Shaping a minibinder against chorismate mutase

The target is chorismate mutase from Thermanaerothrix, or possibly one domain of it, an enzyme in the pathway that makes phenylalanine and tyrosine. The site is a mostly helical surface, with a hydrophobic patch bordered by polar and charged side chains.

Target sequence: MSLIAIRGAITCDENSTAAILDATRQLMSALIDKNHLDPNHVISIIFSATPDLNAAYPAQAVRQMGWSQVPMLCLQEMYVTESLPRCLRVLIHYEATSPLSPCHVYLGDAQSLRPDWAHMNK

Starting sequence of the 92-residue minibinder: SSEAAAAKAIRDVLTVIAFLQPEKKKEMLPVLEKVAKAGEDPSEPSEETLAEFAKVAGDNEFMKEEFIAKYKKLSLEDLRAVAKELRERLAQ

Backbone model:
């Protein structure tokens, strides 16, 4: 058993409930698929949204998809001038049953946040 | 266009399937096969065929209702093609 942290980010096209929840579902599905996540081993999920995204809690999308027992927080991302707008970020703490290298996921314009060491994502 | 709608349907279903427990994923192949072989009026899917397709959401009643409402506008031919493509991806 090992504790790992997995990161992701996605940009939304607009500040609406539908766009935020859809972007969250897309980001989470990619994280689940690339890391083979079992919700019973997810310790916590922490979302942040840049201040221009305030129409919904990203965690609502995860609960609607059936992951209702996972502890989650939704935070406002620190404001930084000229930073990437309309960006949702996620940090997942996960109890892995075998040694794994986490596969971090960056979608939409958030691909600009991808670290160079994530060559394994492609 | 109908190609864009079919591609979106594939993405939406794969998104939902990612959240399902592995035993629920096994249940999707026969569901998708039944939809892919639906022999109803080729212009529109029946309510029964849409309800069968919605089973890809597992026990998630919210997503089942969303899929029925969103994809009743697909032609039966497009819905069968979506089911065939999804079955091929999940069988890998």
């Amino acid at each position: 058993m090992s504790l790992i942290a997995i990161r992701g980010a996605i940009t939304c096209d607009e500040n609406s409930t539908a766009a935020i929840l859809d972007a969250t579902r897309q980001l989470m599905s990619a994280l689940i698929d690339k890391n083979h996540l079992d919700p019973n081993h997810v310790i916590s999920i922490i979302f942040s949204a840049t201040p221009d995204l305030n129409a919904a809690y990203p965690a609502q999308a995860v609960r609607q998809m059936g992951w209702s027992q996972v502890p989650m927080l939704c935070l406002q991302e620190m404001y930084v001038t000229e930073s990437l707008p309309r960006c949702l970020r996620v940090l997942i703490h996960y109890e892995a049953t075998s040694p794994l290298s986490p596969c971090h996921v960056y979608l939409g314009d958030a691909q600009s946040l991808r670290p160079d060491w994530a060559h394994m994502n492609k | 266009s109908s190609e864009a709608a079919a591609a979106k349907a594939i993405r939406d279903v794969l998104t939902v399937i990612a959240f399902l427990q592995p035993e629920k994923k096994k249940e999707m192949l026969p569901v998708l096969e039944k939809v892919a072989k639906a022999g109803e009026d080729p212009s529109e899917p029946s309510e029964e065929t849409l309800a069968e397709f919605a089973k890809v959401a597992g026990d998630n009643e919210f997503m089942k209702e969303e899929f029925i409402a969103k994809y009743k506008k697909l032609s039966l031919e497009d819905l069968r093609a979506v089911a065939k493509e999804l079955r091929e991806r999940l069988a890998q």

Every structure and every change in binding described here is calculated by a model, and none is measured.

The target's patch consists of Met28, Ile32, Val62, Met65 and Trp67, with Asp22, Arg25, Gln26, Ser29 and Gln64 around it. The starting binder meets this surface with Arg11, Asp12, Thr15, Val16, Ala18 and Phe19 in helix 1, Asn60 in a loop, and Phe62 and Met63 in helix 4. Each trial makes substitutions in the template, meaning the best design so far, and is compared with it.

What does A18E do in the binder's helix 1? Computed binding goes down sharply. Ala18 rests against the target's Ser29 and Ile32, and with glutamate there the model cannot place the binder reliably. A longer, charged side chain probably fits poorly where a methyl group meets an isoleucine.

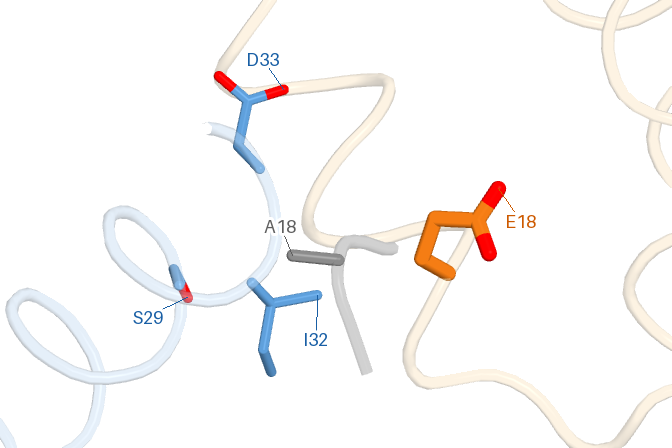
A18E beside the target's Ser29, Ile32 and Asp33, with the old side chain in gray, the new one in orange and target residues in blue. Throughout, dashed lines are the polar contacts of just the one model drawn; the text goes by what most predictions agree on, which may be fewer bonds.

How does F19E/F62M fare? It is strongly disfavored by the calculation. The binder's Phe19 touches the target's Met28, Ile32, Val62, Met65 and Trp67 and has a backbone hydrogen bond to Trp67, while its Phe62 lies against the target's Gln64. The variant has no dependable predicted complex. Burying a carboxylate in the patch is likely costly, though the two substitutions are not separated here.

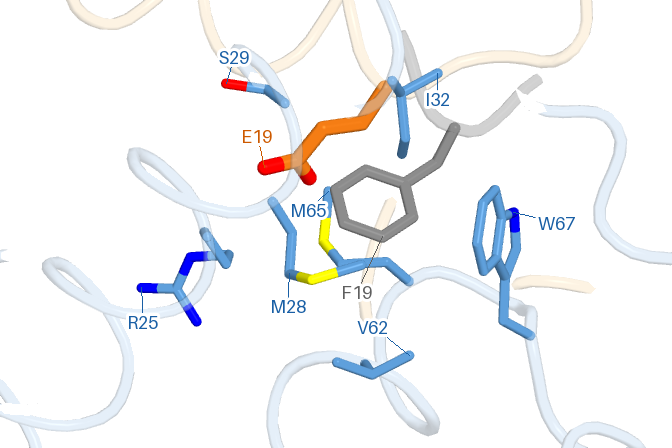
F19E overlaid on the template's pose, among the target's Met28, Ile32, Val62, Met65 and Trp67.

What about Q21I/M63E, in a loop and in helix 4? The pair underperforms badly in silico. The binder's Gln21 only grazes the target's Asp38, Pro39 and Asn40, whereas its Met63 packs against the target's Met65. The variant's placement is uncertain. Putting a charge into that contact between methionines is a plausible cause, but the loop change may contribute.

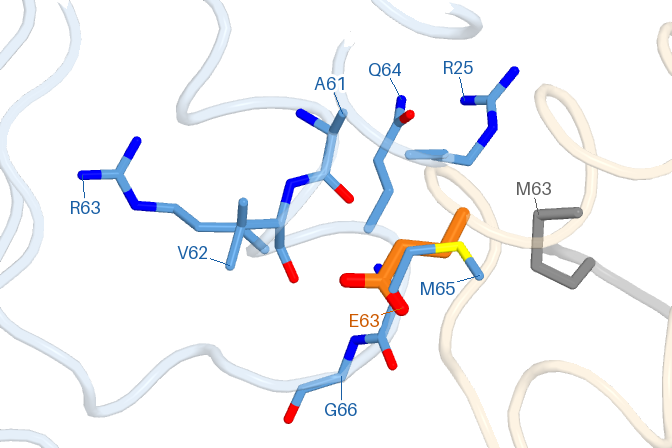
M63E overlaid on the template's pose, near the target's Arg25, Gln64 and Met65.

Does the loop substitution behave differently in R11H/Q21I? Computed binding goes down again, though less steeply, and no clear arrangement emerges. The binder's Arg11 forms a salt bridge with the target's Asp22 and leans on Gln26. Histidine, shorter and mostly neutral, would be a poor partner for that aspartate. Since Q21I again has company, its own effect remains unknown.

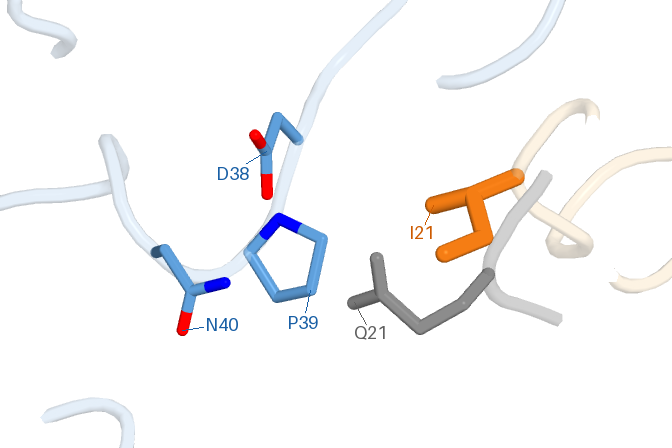
Q21I overlaid on the template's pose, beside the target's Asp38, Pro39 and Asn40.

What happens when T15S/F19V shrinks two side chains in helix 1? The change is predicted to be very harmful, and the model finds no convincing fit. The binder's Thr15 lies against the target's Arg25 and Ser29, and serine lacks its methyl group. Valine has much less reach into the patch than phenylalanine. Either loss of packing could matter.

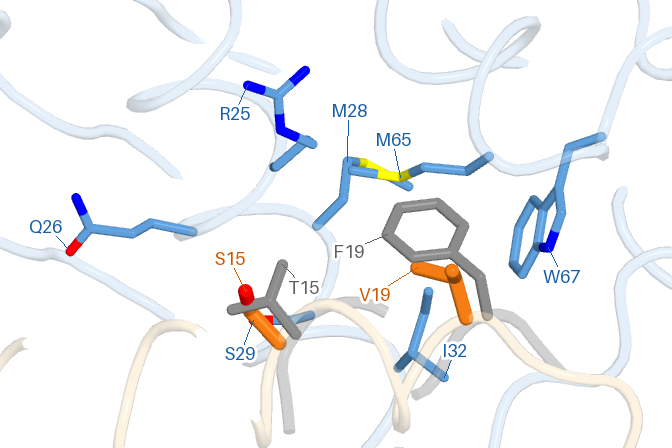
T15S/F19V with the target's Arg25, Ser29, Ile32, Met65 and Trp67.

What does F19M do alone? It is predicted to be harmless, leaving computed binding about level, and the template stays as it is. The binder's Met19 keeps the target's Met28, Val62 and Met65 and the backbone hydrogen bond to Trp67, but stops packing against Ile32 and Trp67. Elsewhere, binder Pro22 gains target Asp38 and Pro39, and binder Phe62 gains target Met65. A flexible hydrophobic chain seems able to stand in for the ring, perhaps helped by these added contacts.

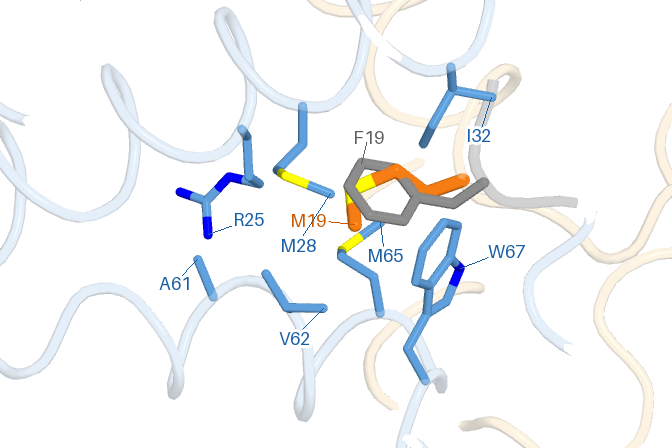
F19M among the target's Met28, Ile32, Val62, Met65 and Trp67.

How is V16R received, a turn earlier on the helix? The calculation disfavors it heavily and gives no trustworthy pose. The binder's Val16 touches the target's Met65, so arginine probably brings too much bulk and charge to the edge of the patch.

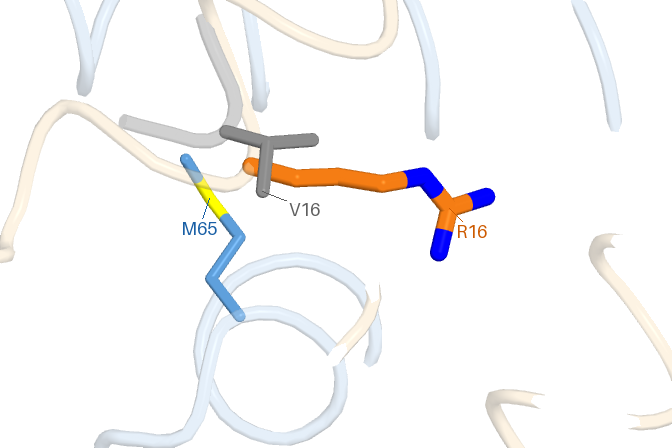
V16R next to the target's Met65.

What comes of R11A/F19W? It underperforms the template in silico, with no settled position on the target. Alanine cannot make the binder's salt bridge to the target's Asp22, and tryptophan may be too broad for the space phenylalanine fills. Both trials that remove binder Arg11 lose ground, which suggests a role for it without isolating one.

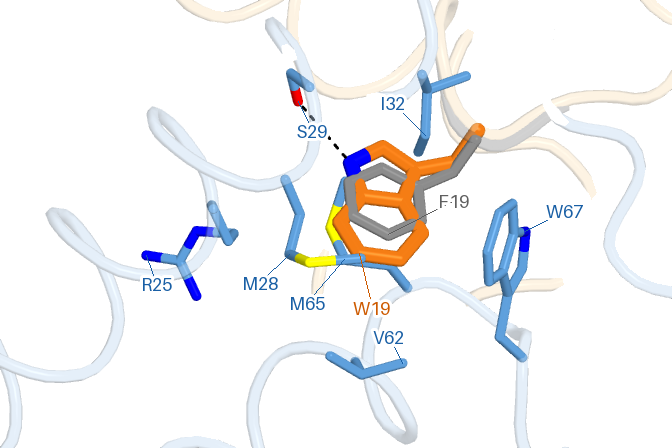
F19W among the target's Met28, Ile32, Val62, Met65 and Trp67.

And what of F19Y/Q21M? Computed binding drops a long way, and the variant's contacts cannot be read with confidence. Tyrosine adds a hydroxyl to the binder's ring, which might be buried in the patch without a partner. The methionine in the binder's loop could also be responsible.

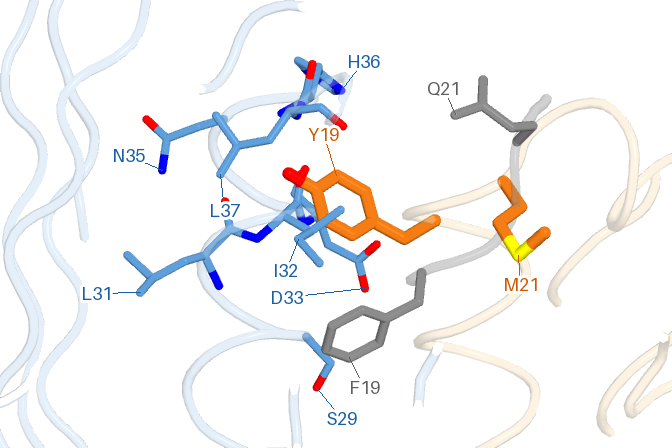
F19Y/Q21M overlaid on the template's pose, near the target's Ser29, Ile32, Asp33 and His36.

What does the single substitution F19L bring? It outperforms the template by a wide margin in silico and is carried forward. The binder's Leu19 packs against the target's Arg25, Ser29 and Met65, giving up the ring's contacts with Met28, Ile32, Val62 and Trp67. The target's Gln26 gains a hydrogen bond from binder Arg11 and packing from binder Thr15, and binder Asn60 gains a hydrogen bond to the backbone of target Met65. Meanwhile binder Thr15 and Ala18 leave target Ser29, and binder Val16 leaves target Met65. Leucine is hydrophobic and suits a helix, and it may let the binder settle where the new hydrogen bonds can form.

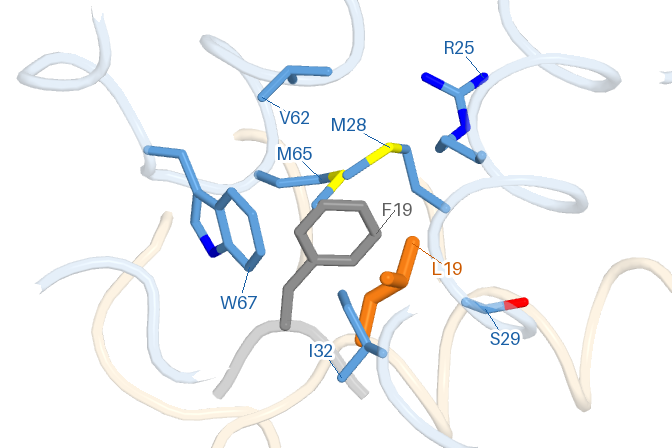
F19L with the target's Arg25, Met28, Ser29, Ile32 and Met65.

With Leu19 now in the template, how does T15I/F62Y do? It is strongly disfavored by the calculation, which yields no reliable complex. In this template the binder's Thr15 contacts the target's Arg25 and Gln26, and its Phe62 contacts the target's Gln64. One substitution removes a hydroxyl and the other adds one, and this trial alone cannot tell their effects apart.

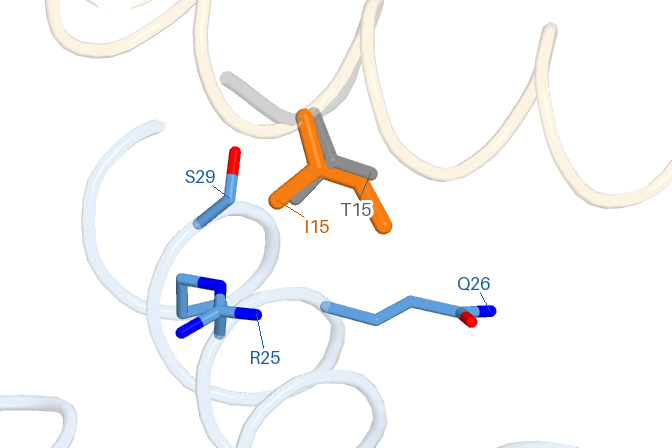
T15I beside the target's Arg25, Gln26 and Ser29.

What if D12L removes a negative charge from helix 1? Computed binding goes down steeply, and the binder's position becomes uncertain. Its Asp12 sits close to the target's Asp22, so relief from repulsion might have been expected, and the contacts do not explain the result. Leucine may simply suit this polar margin poorly.

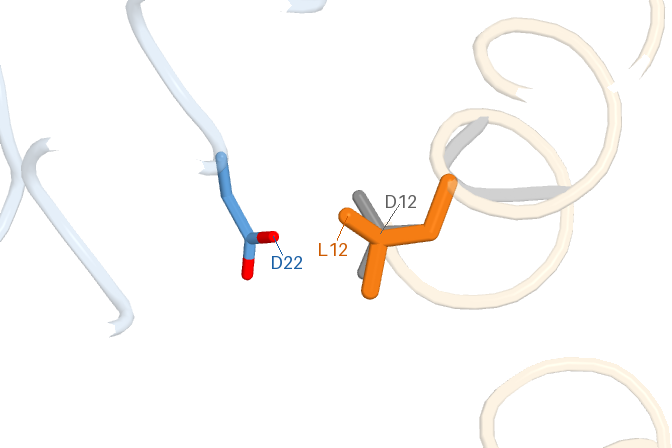
D12L overlaid on the template's pose, near the target's Asp22.

How does F62Y fare by itself? It falls far short of the template in silico. The binder's Tyr62 still lies against the target's Gln64, and the only contact lost is between binder Thr15 and target Gln26. So small a difference hardly explains the drop, although the hydroxyl might be costly to shield from water.

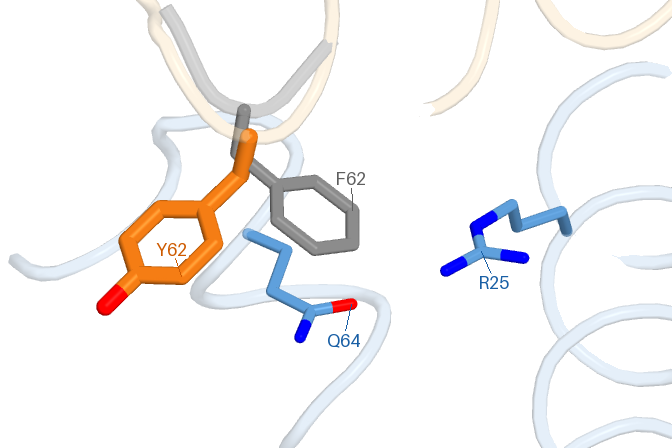
F62Y near the target's Arg25 and Gln64.

And T15I by itself? It too is predicted to be very harmful, leaving the binder without a well-defined pose. Its Thr15 sits against the target's polar Arg25 and Gln26, where a small side chain with a hydroxyl plausibly fits better than a larger hydrocarbon. Each half of T15I/F62Y is therefore enough to lower computed binding.

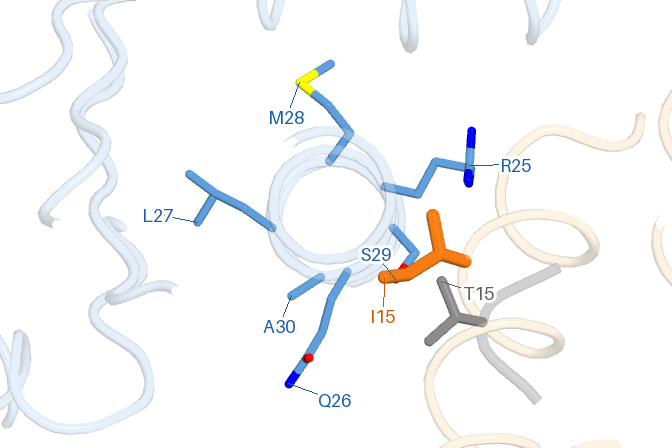
T15I overlaid on the template's pose, along the target's helix from Arg25 to Ala30.

What is the effect of K8P, earlier in helix 1? The calculation disfavors it strongly and cannot seat the binder with confidence. The binder's Lys8 only brushes the target's Asp22, so little direct contact is at stake. Proline lacks the backbone hydrogen bond donor that a helix needs, and probably distorts the helix carrying much of the interface.

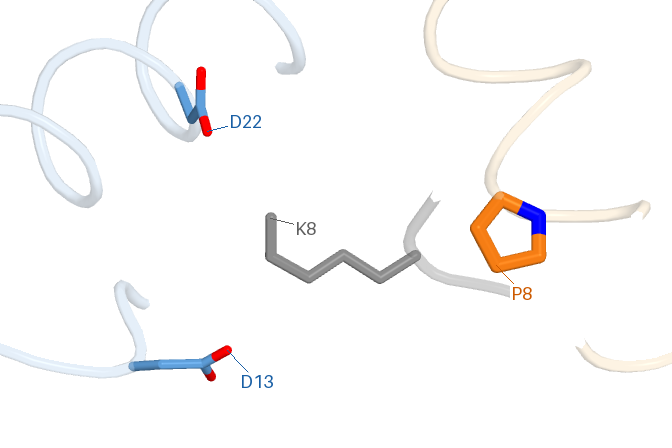
K8P with the target's Asp13 and Asp22.

What does A57F do in helix 3? Computed binding falls greatly, and no credible docking is found. The binder's Ala57 has no lasting contact with the target, so the interface offers no explanation. A large ring may disturb the packing of the binder's own helices.

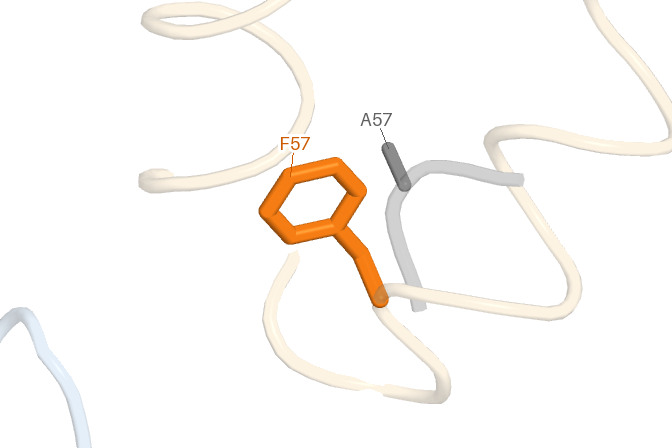
A57F, with no target residue close enough to be drawn.

What happens when T15I/L19F pairs isoleucine with the original ring? The variant underperforms by a large margin in silico. The binder's Ile15 keeps the target's Arg25 and Gln26 and adds Ser29. Its Phe19 reaches the target's Met28, Ser29, Ile32, Met65 and Trp67 and recovers the backbone hydrogen bond, while binder Val16 and Ala18 regain target Met65 and Ser29, respectively. However, binder Asn60 loses its hydrogen bond to target Met65, and binder Glu66 loses a salt bridge with target Arg25, along with an unfavorable approach to Asp22. The extra packing apparently does not repay the lost polar interactions.

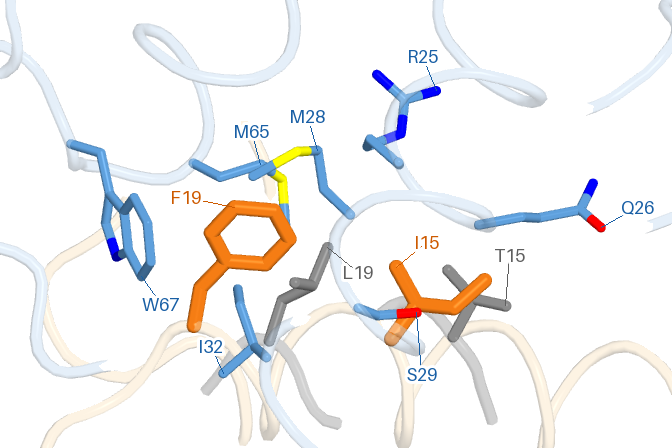
T15I/L19F with the target's Arg25, Gln26, Met28, Ser29, Ile32, Met65 and Trp67.

How does L19R/F62Y compare with the template? It is predicted to be highly harmful, and its bound arrangement is unresolved. Arginine puts a positive charge where the binder's Leu19 meets the target's Arg25, Ser29 and Met65, inviting repulsion from Arg25. Yet F62Y is strongly disfavored alone, so arginine's share is unknown.

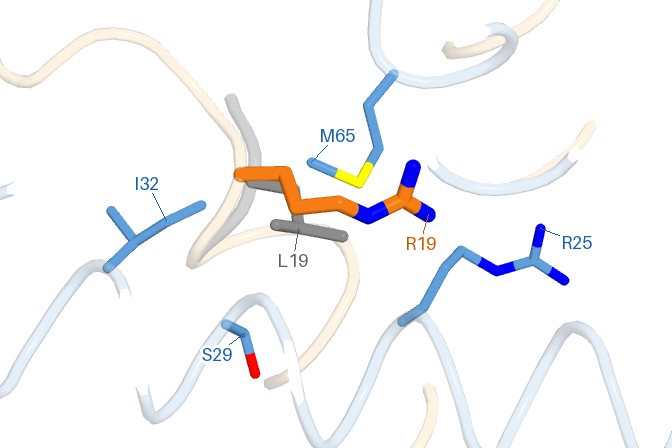
L19R overlaid on the template's pose, near the target's Arg25, Ser29, Ile32 and Met65.

What about L19F/K84E, which joins the ring to a charge reversal in helix 5? Computed binding goes up, and both substitutions enter the template. The binder's Phe19 keeps leucine's contacts with the target's Arg25 and Met65, leaves Ser29, and adds Met28, Ile32, Val62 and Trp67, with the backbone hydrogen bond to Trp67. Binder Thr15 trades target Gln26 for packing and a hydrogen bond with Ser29, and binder Val16 returns to target Met65. Binder Arg11 loses its hydrogen bond to target Gln26, and binder Asp12 is no longer close to target Asp22. Neither lysine nor glutamate at binder position 84 makes steady contact with the target.

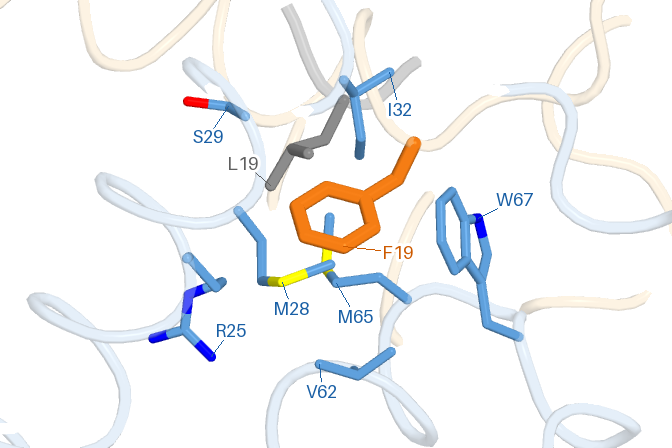
L19F among the target's Arg25, Met28, Ile32, Val62, Met65 and Trp67.

This variant is the best design overall: SSEAAAAKAIRDVLTVIAFLQPEKKKEMLPVLEKVAKAGEDPSEPSEETLAEFAKVAGDNEFMKEEFIAKYKKLSLEDLRAVAEELRERLAQ

It far outperforms the starting design in silico, and its interface is predicted with confidence. Because position 19 is phenylalanine again, K84E is the only net substitution and so accounts for the predicted gain over the start. Its effect is presumably indirect, perhaps through the binder's charge balance or the placement of helix 5.

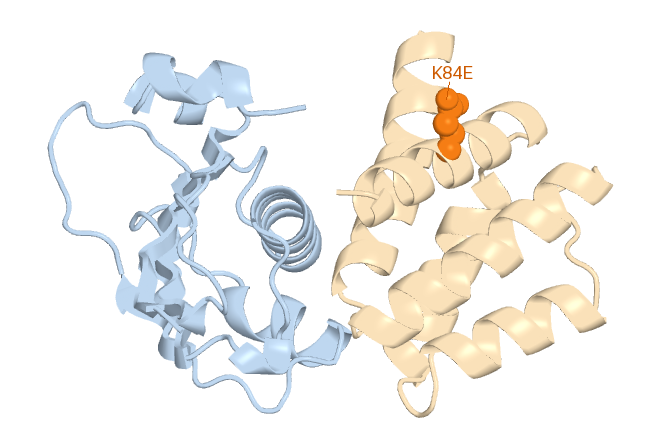
The whole final complex, with the target in pale blue, the binder in pale orange and the side chain changed by K84E as orange spheres.

What, then, does this target want from a binder? The predictions favor a hydrophobic side chain at binder position 19, facing the patch around the target's Met65. Phenylalanine serves in the best design, while in the starting background methionine matches it and leucine does much better. Around it they favor a small Ala18 against target Ser29 and Ile32, nonpolar Val16 and Met63 against target Met65, Thr15 against target Arg25 and Ser29, and Phe62 against target Gln64 and Met65.

At the rim, the best predicted complex relies on polar side chains. Binder Asn60 hydrogen bonds to the backbone of target Gln64, binder Gln21 to target Asn40, and binder Gln92 to target His36, while binder Arg89 forms a salt bridge with target Asp33. Away from the interface, glutamate is favored over lysine at binder position 84.

The calculations argue against charged side chains at binder positions 16 and 18, isoleucine at 15, tyrosine at 62, leucine at 12, proline at 8 and a bulky ring at 57. With less certainty, because the evidence comes from paired substitutions, they also discourage charge at 19 or 63, valine or a larger aromatic ring at 19, and the removal of Arg11.